# Redesigning a nanobody against molybdopterin synthase

The target is the catalytic subunit of molybdopterin synthase from Mucoromycota. The site spans helices, strands and neighboring loops.

Target sequence: MEIEPKKDFVKLTTDVLVLQEVVDLVKDNGAGAITTFSGTTRDSFQDKTVVKLDYESYIPMTEKVLLTSISETRSKWNLIKVAVYHRLGTVPVGENSVIIAISSVHRKESLNAVEWLINQLKENAPIWKKEIYSDGSEWKENKENKH

Starting nanobody (VHH): DVQLVESGGGLVQAGGSLRVSCAASGRTSSIRISGWFRQAPGKEREFVAAIILKLGLTYYADSVKGRFTISRDSAKNTVYLQMNSLKPEDTAVYYCAALANANGEAGDFFGSWPYWGQGTQVTVSS

A model of the two together, with the target as the first chain:
């Protein structure tokens, strides 16, 4: 029986994201570096207190987009393992909405790859959010960012 | 900024076909995902189809899969929804939507469905 080792890991989940779990996926004895990115919910936007972010997604399409983006990232840098976990549903202030982890032989590759991959997910993943404020109001990014 | 204008709605008999269009203007380079939603009287707005512009990937609601096709003419900044084998339950106002990257703030990751057209009525008679 022939087993191919898994090198790319994607997950969309309503569960709380655990950084060490994602890091463990990309550990490899040949890696000299692991670079991570953690997207977190912060507690303020202008004069309002952010209470939570609600994330929605069309999961089968988003998984396909994540895998395609990882493949494109690998075309640019030599990487060992790549993991992208994104949380759906309510993400309270201070919790992670997304964790990326990438291992590479040398640090430059994973550093560059993490930055590029998060930007590609921002552009292409059909995941959207709204901010819920302490007064019950919500903000949609484009309407409230434009003045 | 980004403006979306639908056209091509109308009355059609069951089993027929219709194509609706969504022309985008303004900062069209910021649009990353375009889609169609519909709302029948007394119902919530529902997703119909989306296209990821950079990747060309498409996704459809189960209720329209195999009958509807989303496509894009990038030279005209226009997205189309070709609707075939129409049924009376497809009767709705069809809204074009665009998901654009805005500058990040609370994590700086993902856009939202911030832009909507005015809608175009599609009526399918039995």
């Amino acid at each position: 029986m022939e087993i191919e080792p898994k090198k790319d890991f994607v997950k969309l989940t309503t569960d709380v994201l655990v950084l060490q779990e994602v890091v463990d996926l990309v550990k490899d004895n040949g890696a000299g570096a692991i670079t991570t990115f953690s997207g977190t919910t912060r507690d303020s936007f202008q004069d309002k207190t952010v209470v939570k972010l609600d994330y929605e997604s069309y999961i089968p399409m988003t998984e396909k987009v994540l895998l395609t983006s990882i493949s494109e990232t690998r075309s640019k840098w030599n990487l060992i393992k790549v993991a992208v976990y994104h949380r759906l549903g309510t993400v309270p202030v201070g919790e992670n909405s997304v964790i990326i982890a990438i291992s590479s032989v040398h640090r430059k590759e994973s550093l560059n790859a993490v930055e590029w991959l998060i930007n590609q997910l921002k552009e292409n993943a059909p995941i959207w959010k709204k901010e819920i404020y302490s007064d019950g109001s919500e903000w949609k990014e484009n309407k409230e960012n434009k003045h | 900024d980004v403006q979306l204008v639908e056209s091509g709605g109308g009355l059609v008999q069951a089993g027929g076909s219709l194509r609706v269009s969504c022309a985008a203007s303004g900062r069209t380079s910021s649009i990353r995902i375009s889609g169609w939603f519909r709302q029948a009287p007394g119902k919530e707005r529902e997703f119909v189809a989306a296209i990821i512009l950079k990747l060309g990937l498409t996704y459809y609601a189960d209720s329209v899969k195999g009958r509807f096709t989303i496509s894009r003419d990038s030279a005209k900044n226009t997205v189309y929804l070709q609707m075939n084998s129409l049924k009376p339950e497809d009767t709705a106002v069809y809204y074009c939507a665009a998901l654009a990257n805005a500058n990040g703030e609370a994590g700086d990751f993902f856009g939202s469905w911030p832009y909507w057209g005015q809608g175009t009525q599609v009526t399918v008679s039995s």

All structures and binding effects here are computed and would need experiments to confirm them. Numbering is sequential along each chain, with no antibody scheme. The starting nanobody, the first working design, has no reliable pose on the target.

## 1. A100P, Y115F

Against the target, this mutant is predicted to perform on par with the working design. Neither new CDR3 residue keeps a steady contact, and neither replacement is retained.

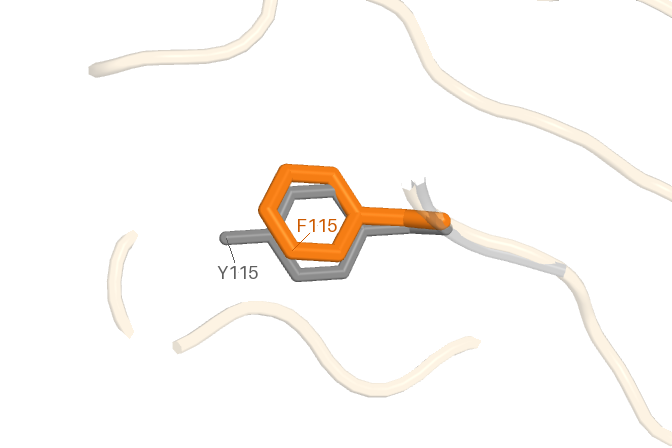
Y115F, with the old binder overlaid on the new pose: old side chain gray, new orange, and no target residue (otherwise blue) near enough to draw. Throughout, dashed lines are the polar contacts of just the one model drawn; a bond that most other predictions lack is treated as absent in the text.

## 2. N101Q, G107I

In this mutant, the binder's predicted hold on the target is weaker. Neither version has a dependable pose, so contacts cannot explain the decline.

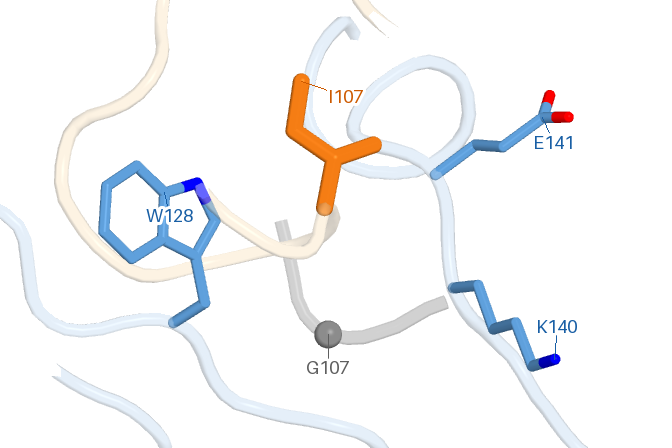
G107I near target Trp128, Lys140 and Glu141, with the old binder overlaid.

## 3. A102P, N103T, E105R, F110E

These replacements leave predicted binding essentially unchanged. In CDR3, Pro102 only grazes target Trp128 and Arg105 brushes target Lys129, while Thr103 and Glu110 find no lasting partner.

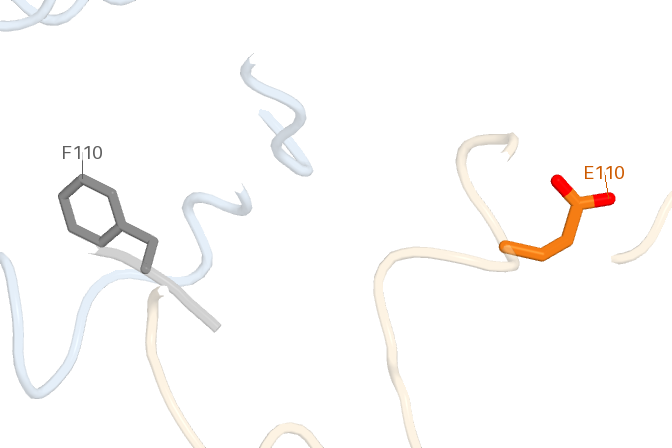
F110E, with the old binder overlaid and no target residue within drawing range.

## 4. E105T, S112V

The modelled outcome is a complex about as stable as before. Removing a charge and a hydroxyl's small side chain in favor of branched residues leaves the pose unresolved. The starting sequence remains the working design.

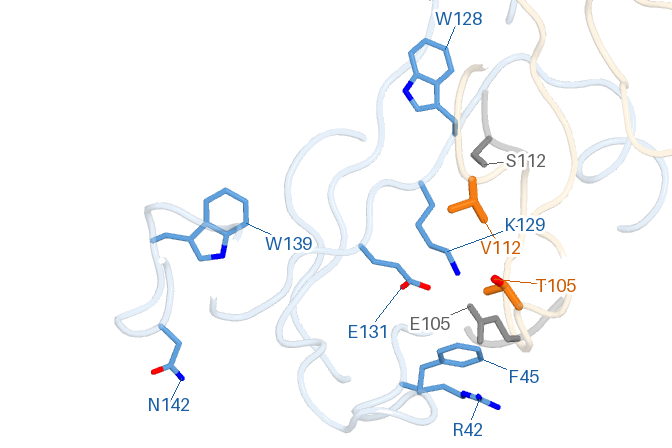
S112V and E105T near target Arg42, Phe45, Trp128 and Trp139.

## 5. A106P, G107P, F109Y, G111S

For this mutant, predicted association is favored over the working design, and all four replacements carry forward.

A defined pose emerges. Binder Tyr109 lies against target Tyr55, His86, Leu121, Lys122, Ile127 and Lys129, and hydrogen-bonds to His86. Tyrosine keeps phenylalanine's ring and adds a hydroxyl, which plausibly suits this partly polar pocket. Binder Pro107 meets target Glu123, and binder Ser111 meets target Trp139. Binder Pro106 has no steady partner, though the prolines may stiffen CDR3. No single replacement can be credited.

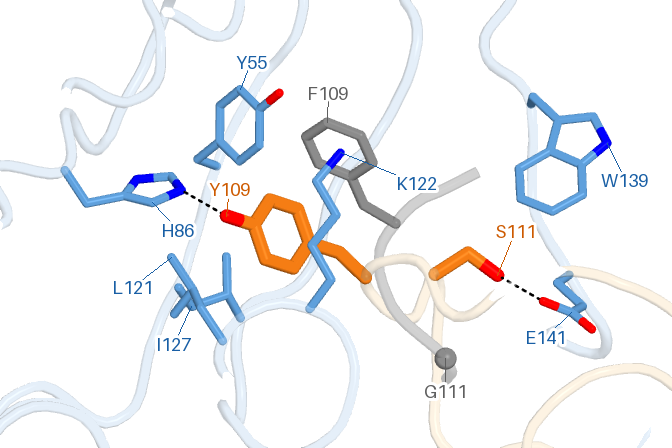
F109Y and G111S among target Tyr55, His86, Ile127 and Trp139, with the old binder overlaid.

## 6. K54Q, P114K

After these replacements, the binder is expected to gain affinity, and the mutant becomes the working design.

In CDR2, Lys54 gives up a hydrogen bond to target Gln120 and a salt bridge to target Glu123. The neutral Gln54 instead rests on target Asn124 and hydrogen-bonds to it, a pairing that suits two amides. Binder Lys114 only skims target Glu141, while neighboring binder Trp113 gains a hydrogen bond to target Tyr58. Part of the benefit may therefore be indirect.

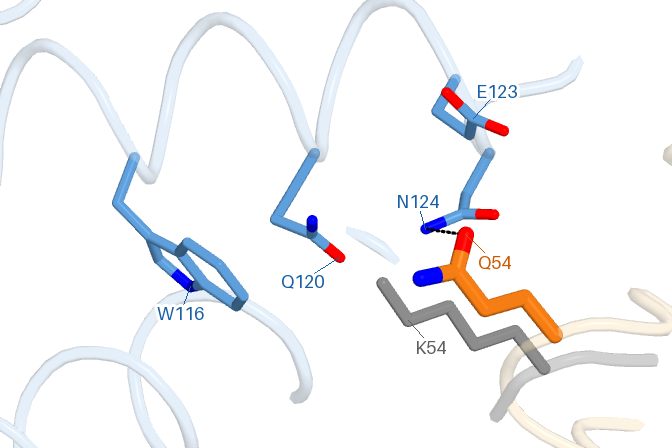
K54Q beside target Trp116, Gln120, Glu123 and Asn124.

## 7. L55N, L57W, Y109M, S111D

This mutant is predicted to perform far worse than the working design, and its placement becomes uncertain.

The original CDR2 leucines cover target Lys64, Val65, Thr68 and Asn124, where asparagine may be too polar and tryptophan too bulky. Binder Met109 lacks the ring and hydroxyl that engage target His86. Binder Asp112's neighbor position aside, the serine at 111 hydrogen-bonds to target Glu141, which an aspartate could repel.

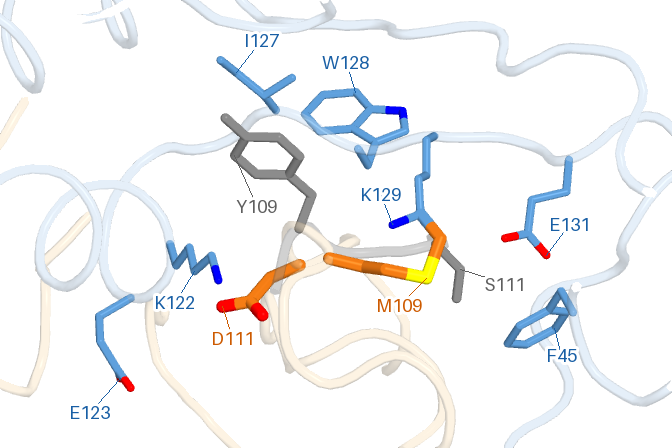
Y109M and S111D near target Lys122, Ile127, Trp128 and Lys129.

## 8. R32M, S112D

The binder's computed hold is weaker in this mutant, which is set aside.

In CDR1, Met32 still touches target Glu123 but cannot form arginine's salt bridge, a plausible cost. Binder Asp112 merely grazes target Trp128. Elsewhere, binder Pro107 gains contact with target Asn119, and binder Ser111 loses target Trp139.

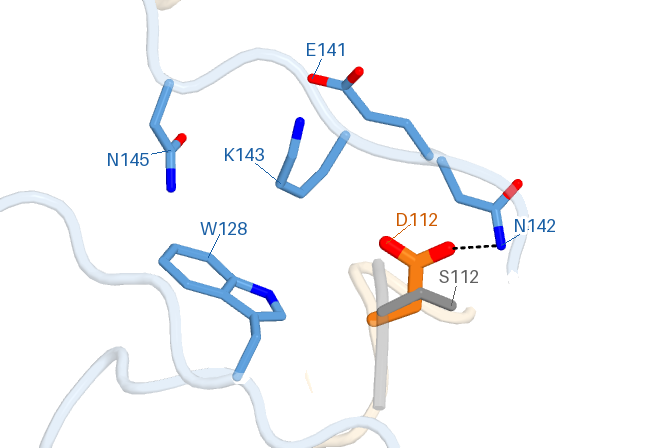
S112D near target Trp128, Glu141, Asn142 and Asn145.

## 9. L57W, F110V

This pair greatly weakens predicted binding, and no reliable pose remains.

In the working design, binder Phe110 forms backbone hydrogen bonds with target Ile127 and Lys129. Valine could make the same bonds, so any harm there probably comes through side-chain packing or loop shape. Binder Trp57 may also crowd the helix around target Val65.

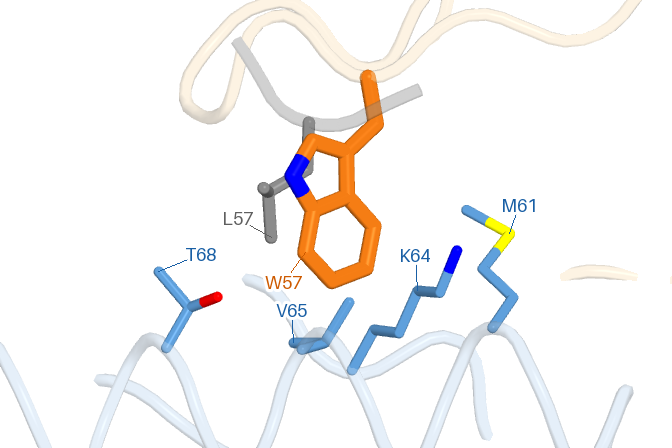
L57W beside target Met61, Lys64, Val65 and Thr68.

## 10. R32L, I33W, D108T, F110D

The modelled outcome is a strongly destabilized complex with no settled pose.

The mutant removes the charges behind salt bridges from binder Arg32 to target Glu123, and from binder Asp108 to target Lys122 and Lys129. It also enlarges binder Ile33, which rests on target Pro126, and swaps the ring of binder Phe110 for an acid. Any of these could contribute.

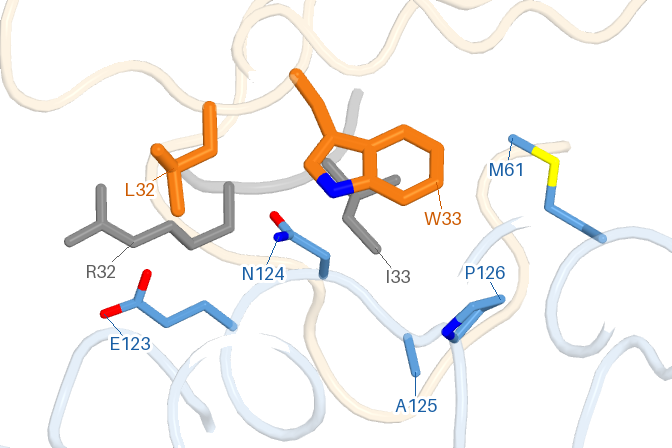
I33W and R32L near target Met61, Glu123 and Pro126.

## 11. N103D, S112D

For the binder carrying this pair, predicted association is favored, making it the new working design.

Where binder Ser112 makes only glancing contacts, Asp112 hydrogen-bonds to target Asn142, its carboxylate being a good acceptor. Binder Trp113 gains a hydrogen bond to the backbone of target Glu144, although binder Ser111 leaves target Trp139. Binder Asp103 has no consistent contact.

S112D also appears in mutant 8, without the Asn142 bond. Its value may depend on the accompanying replacement, or R32M may mask it there.

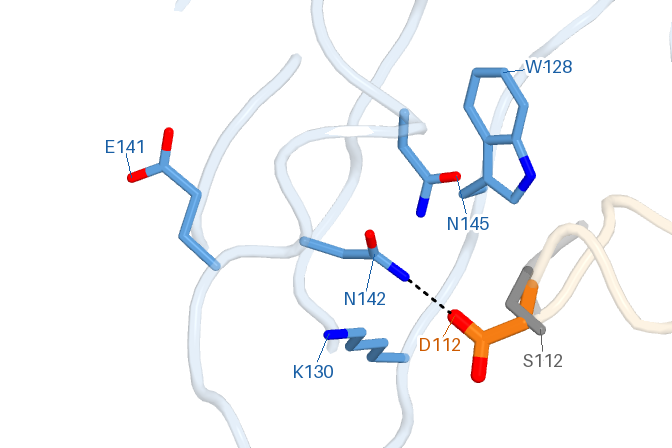
S112D among target Trp128, Lys130, Glu141 and Asn142.

## 12. I33N, Q54S, Y59K, P107R

After these replacements, the binder is expected to lose much of its affinity, and its pose is undetermined.

Binder Ile33 and Tyr59 normally cover nonpolar target residues: Pro126 for the former, Pro60 and Met61 for the latter. Asparagine and lysine probably suit these poorly. Binder Ser54 may be too short to reach target Asn124, and Arg107 gives up proline's rigidity.

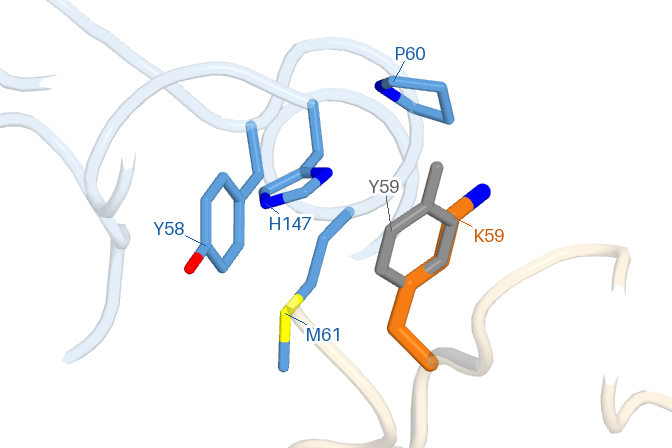
Y59K overlaid on the earlier pose, near target Tyr58, Pro60, Met61 and His147.

## 13. L57F, Y59R, Y109H, S111G

Against the target, this mutant's computed performance is far below the working design's, with no dependable placement.

Binder His109 may underfill the pocket that tyrosine occupies, and Gly111 may loosen CDR3. In CDR2, Phe57 adds bulk near target Val65, while Arg59 brings charge to target Pro60 and Met61.

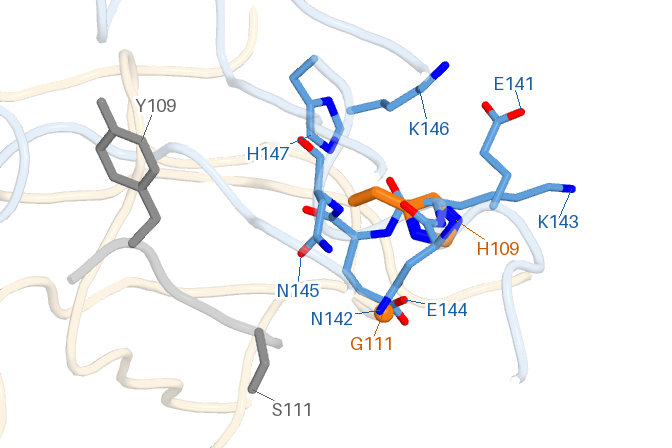
Y109H and S111G overlaid on the earlier pose, with target Glu141 through His147.

## 14. A50G, L55S, Y59F, P107A

In this mutant, the predicted hold is far weaker, and the pose is again unresolved.

Every replacement trims a contacting side chain. Binder Ala50 and Tyr59 touch target Met61, binder Leu55 covers target Val65, Thr68 and Asn124, and binder Pro107 meets target Glu123. The combined loss of packing is a likely cause.

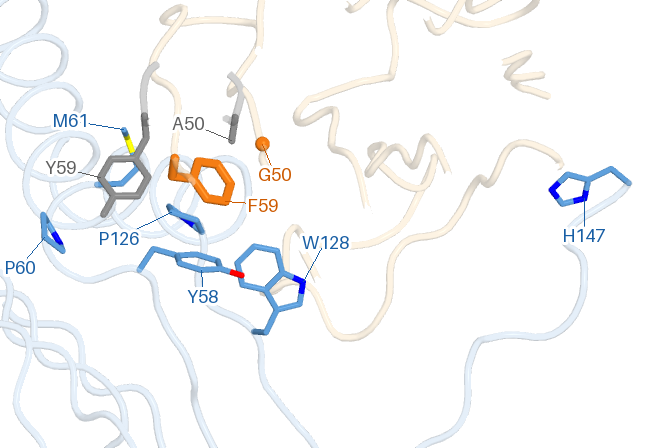
Y59F and A50G near target Tyr58, Pro60 and Met61.

## 15. L99I, F110V

These replacements sharply weaken modelled binding.

Binder Leu99 and Phe110 both lean on target Trp128. Ile99 loses that contact, and Val110 only brushes target Ile127 and Trp128, without the backbone hydrogen bonds. Side chains that branch close to the backbone seem to fit poorly here. The binder also loses its Glu44 salt bridge to target Lys143 and its hydrogen bonds to target Asn142 and Glu144.

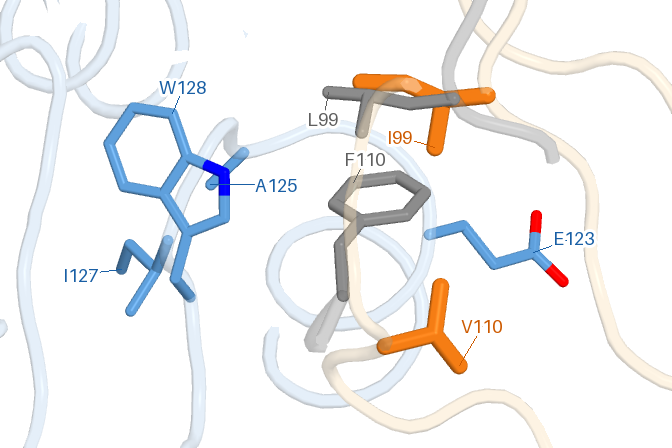
F110V and L99I near target Glu123, Ala125, Ile127 and Trp128.

## 16. A50L, L57Y

The predicted outcome is a much less stable complex, so the working design stands.

Locally, the contacts look reasonable: binder Leu50 and Tyr59 reach target Tyr58, and binder Tyr57 hydrogen-bonds to target Thr68. However, binder Glu44, Phe47 and Ile52 lose target Lys143, His147 and Val65, respectively. The larger side chains may shift the nanobody away from its other contacts.

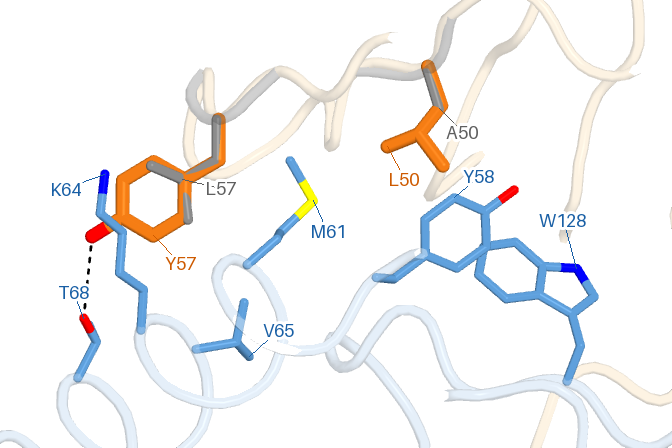
L57Y and A50L near target Tyr58, Met61, Val65 and Thr68, with the old binder overlaid.

## The final design

Mutant 11 is the best overall, carrying K54Q, N103D, A106P, G107P, F109Y, G111S, S112D and P114K. It is predicted to bind far better than the start, with moderate confidence in the interface.

Final sequence: DVQLVESGGGLVQAGGSLRVSCAASGRTSSIRISGWFRQAPGKEREFVAAIILQLGLTYYADSVKGRFTISRDSAKNTVYLQMNSLKPEDTAVYYCAALANADGEPPDYFSDWKYWGQGTQVTVSS

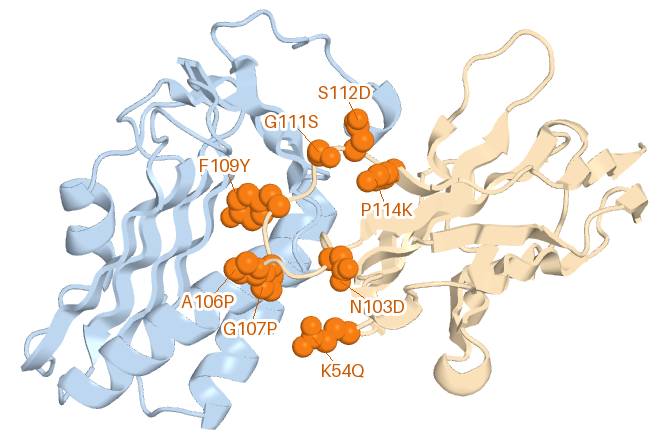
The final complex, with the target pale blue, the binder pale orange and side chains changed from the start as orange spheres.

## What this target wants

The predictions favor a CDR3 that pairs its backbone with target Ile127 and Lys129. Binder Tyr109 supplies a ring and a hydrogen bond at target His86, while binder Leu99, Phe110 and Trp113 give target Trp128 large hydrophobic partners. Along the target helix from Pro60 to Thr68, they favor a small Ala50, aliphatic Ile52, Leu55 and Leu57, and aromatic Tyr59 in CDR2.

Complementary polar groups complete the modelled interface. Binder Arg32, Glu44 and Asp108 form salt bridges, and binder Gln54 and Asp112 hydrogen-bond to target asparagines.

The predictions disfavor mutants that put aromatics at binder position 57, resize Ala50, make the nonpolar contacts polar, remove the Arg32 or Asp108 charge, or replace Tyr109 or Phe110 once the pose is established. Every mutant combines replacements, so each single-position preference remains an inference.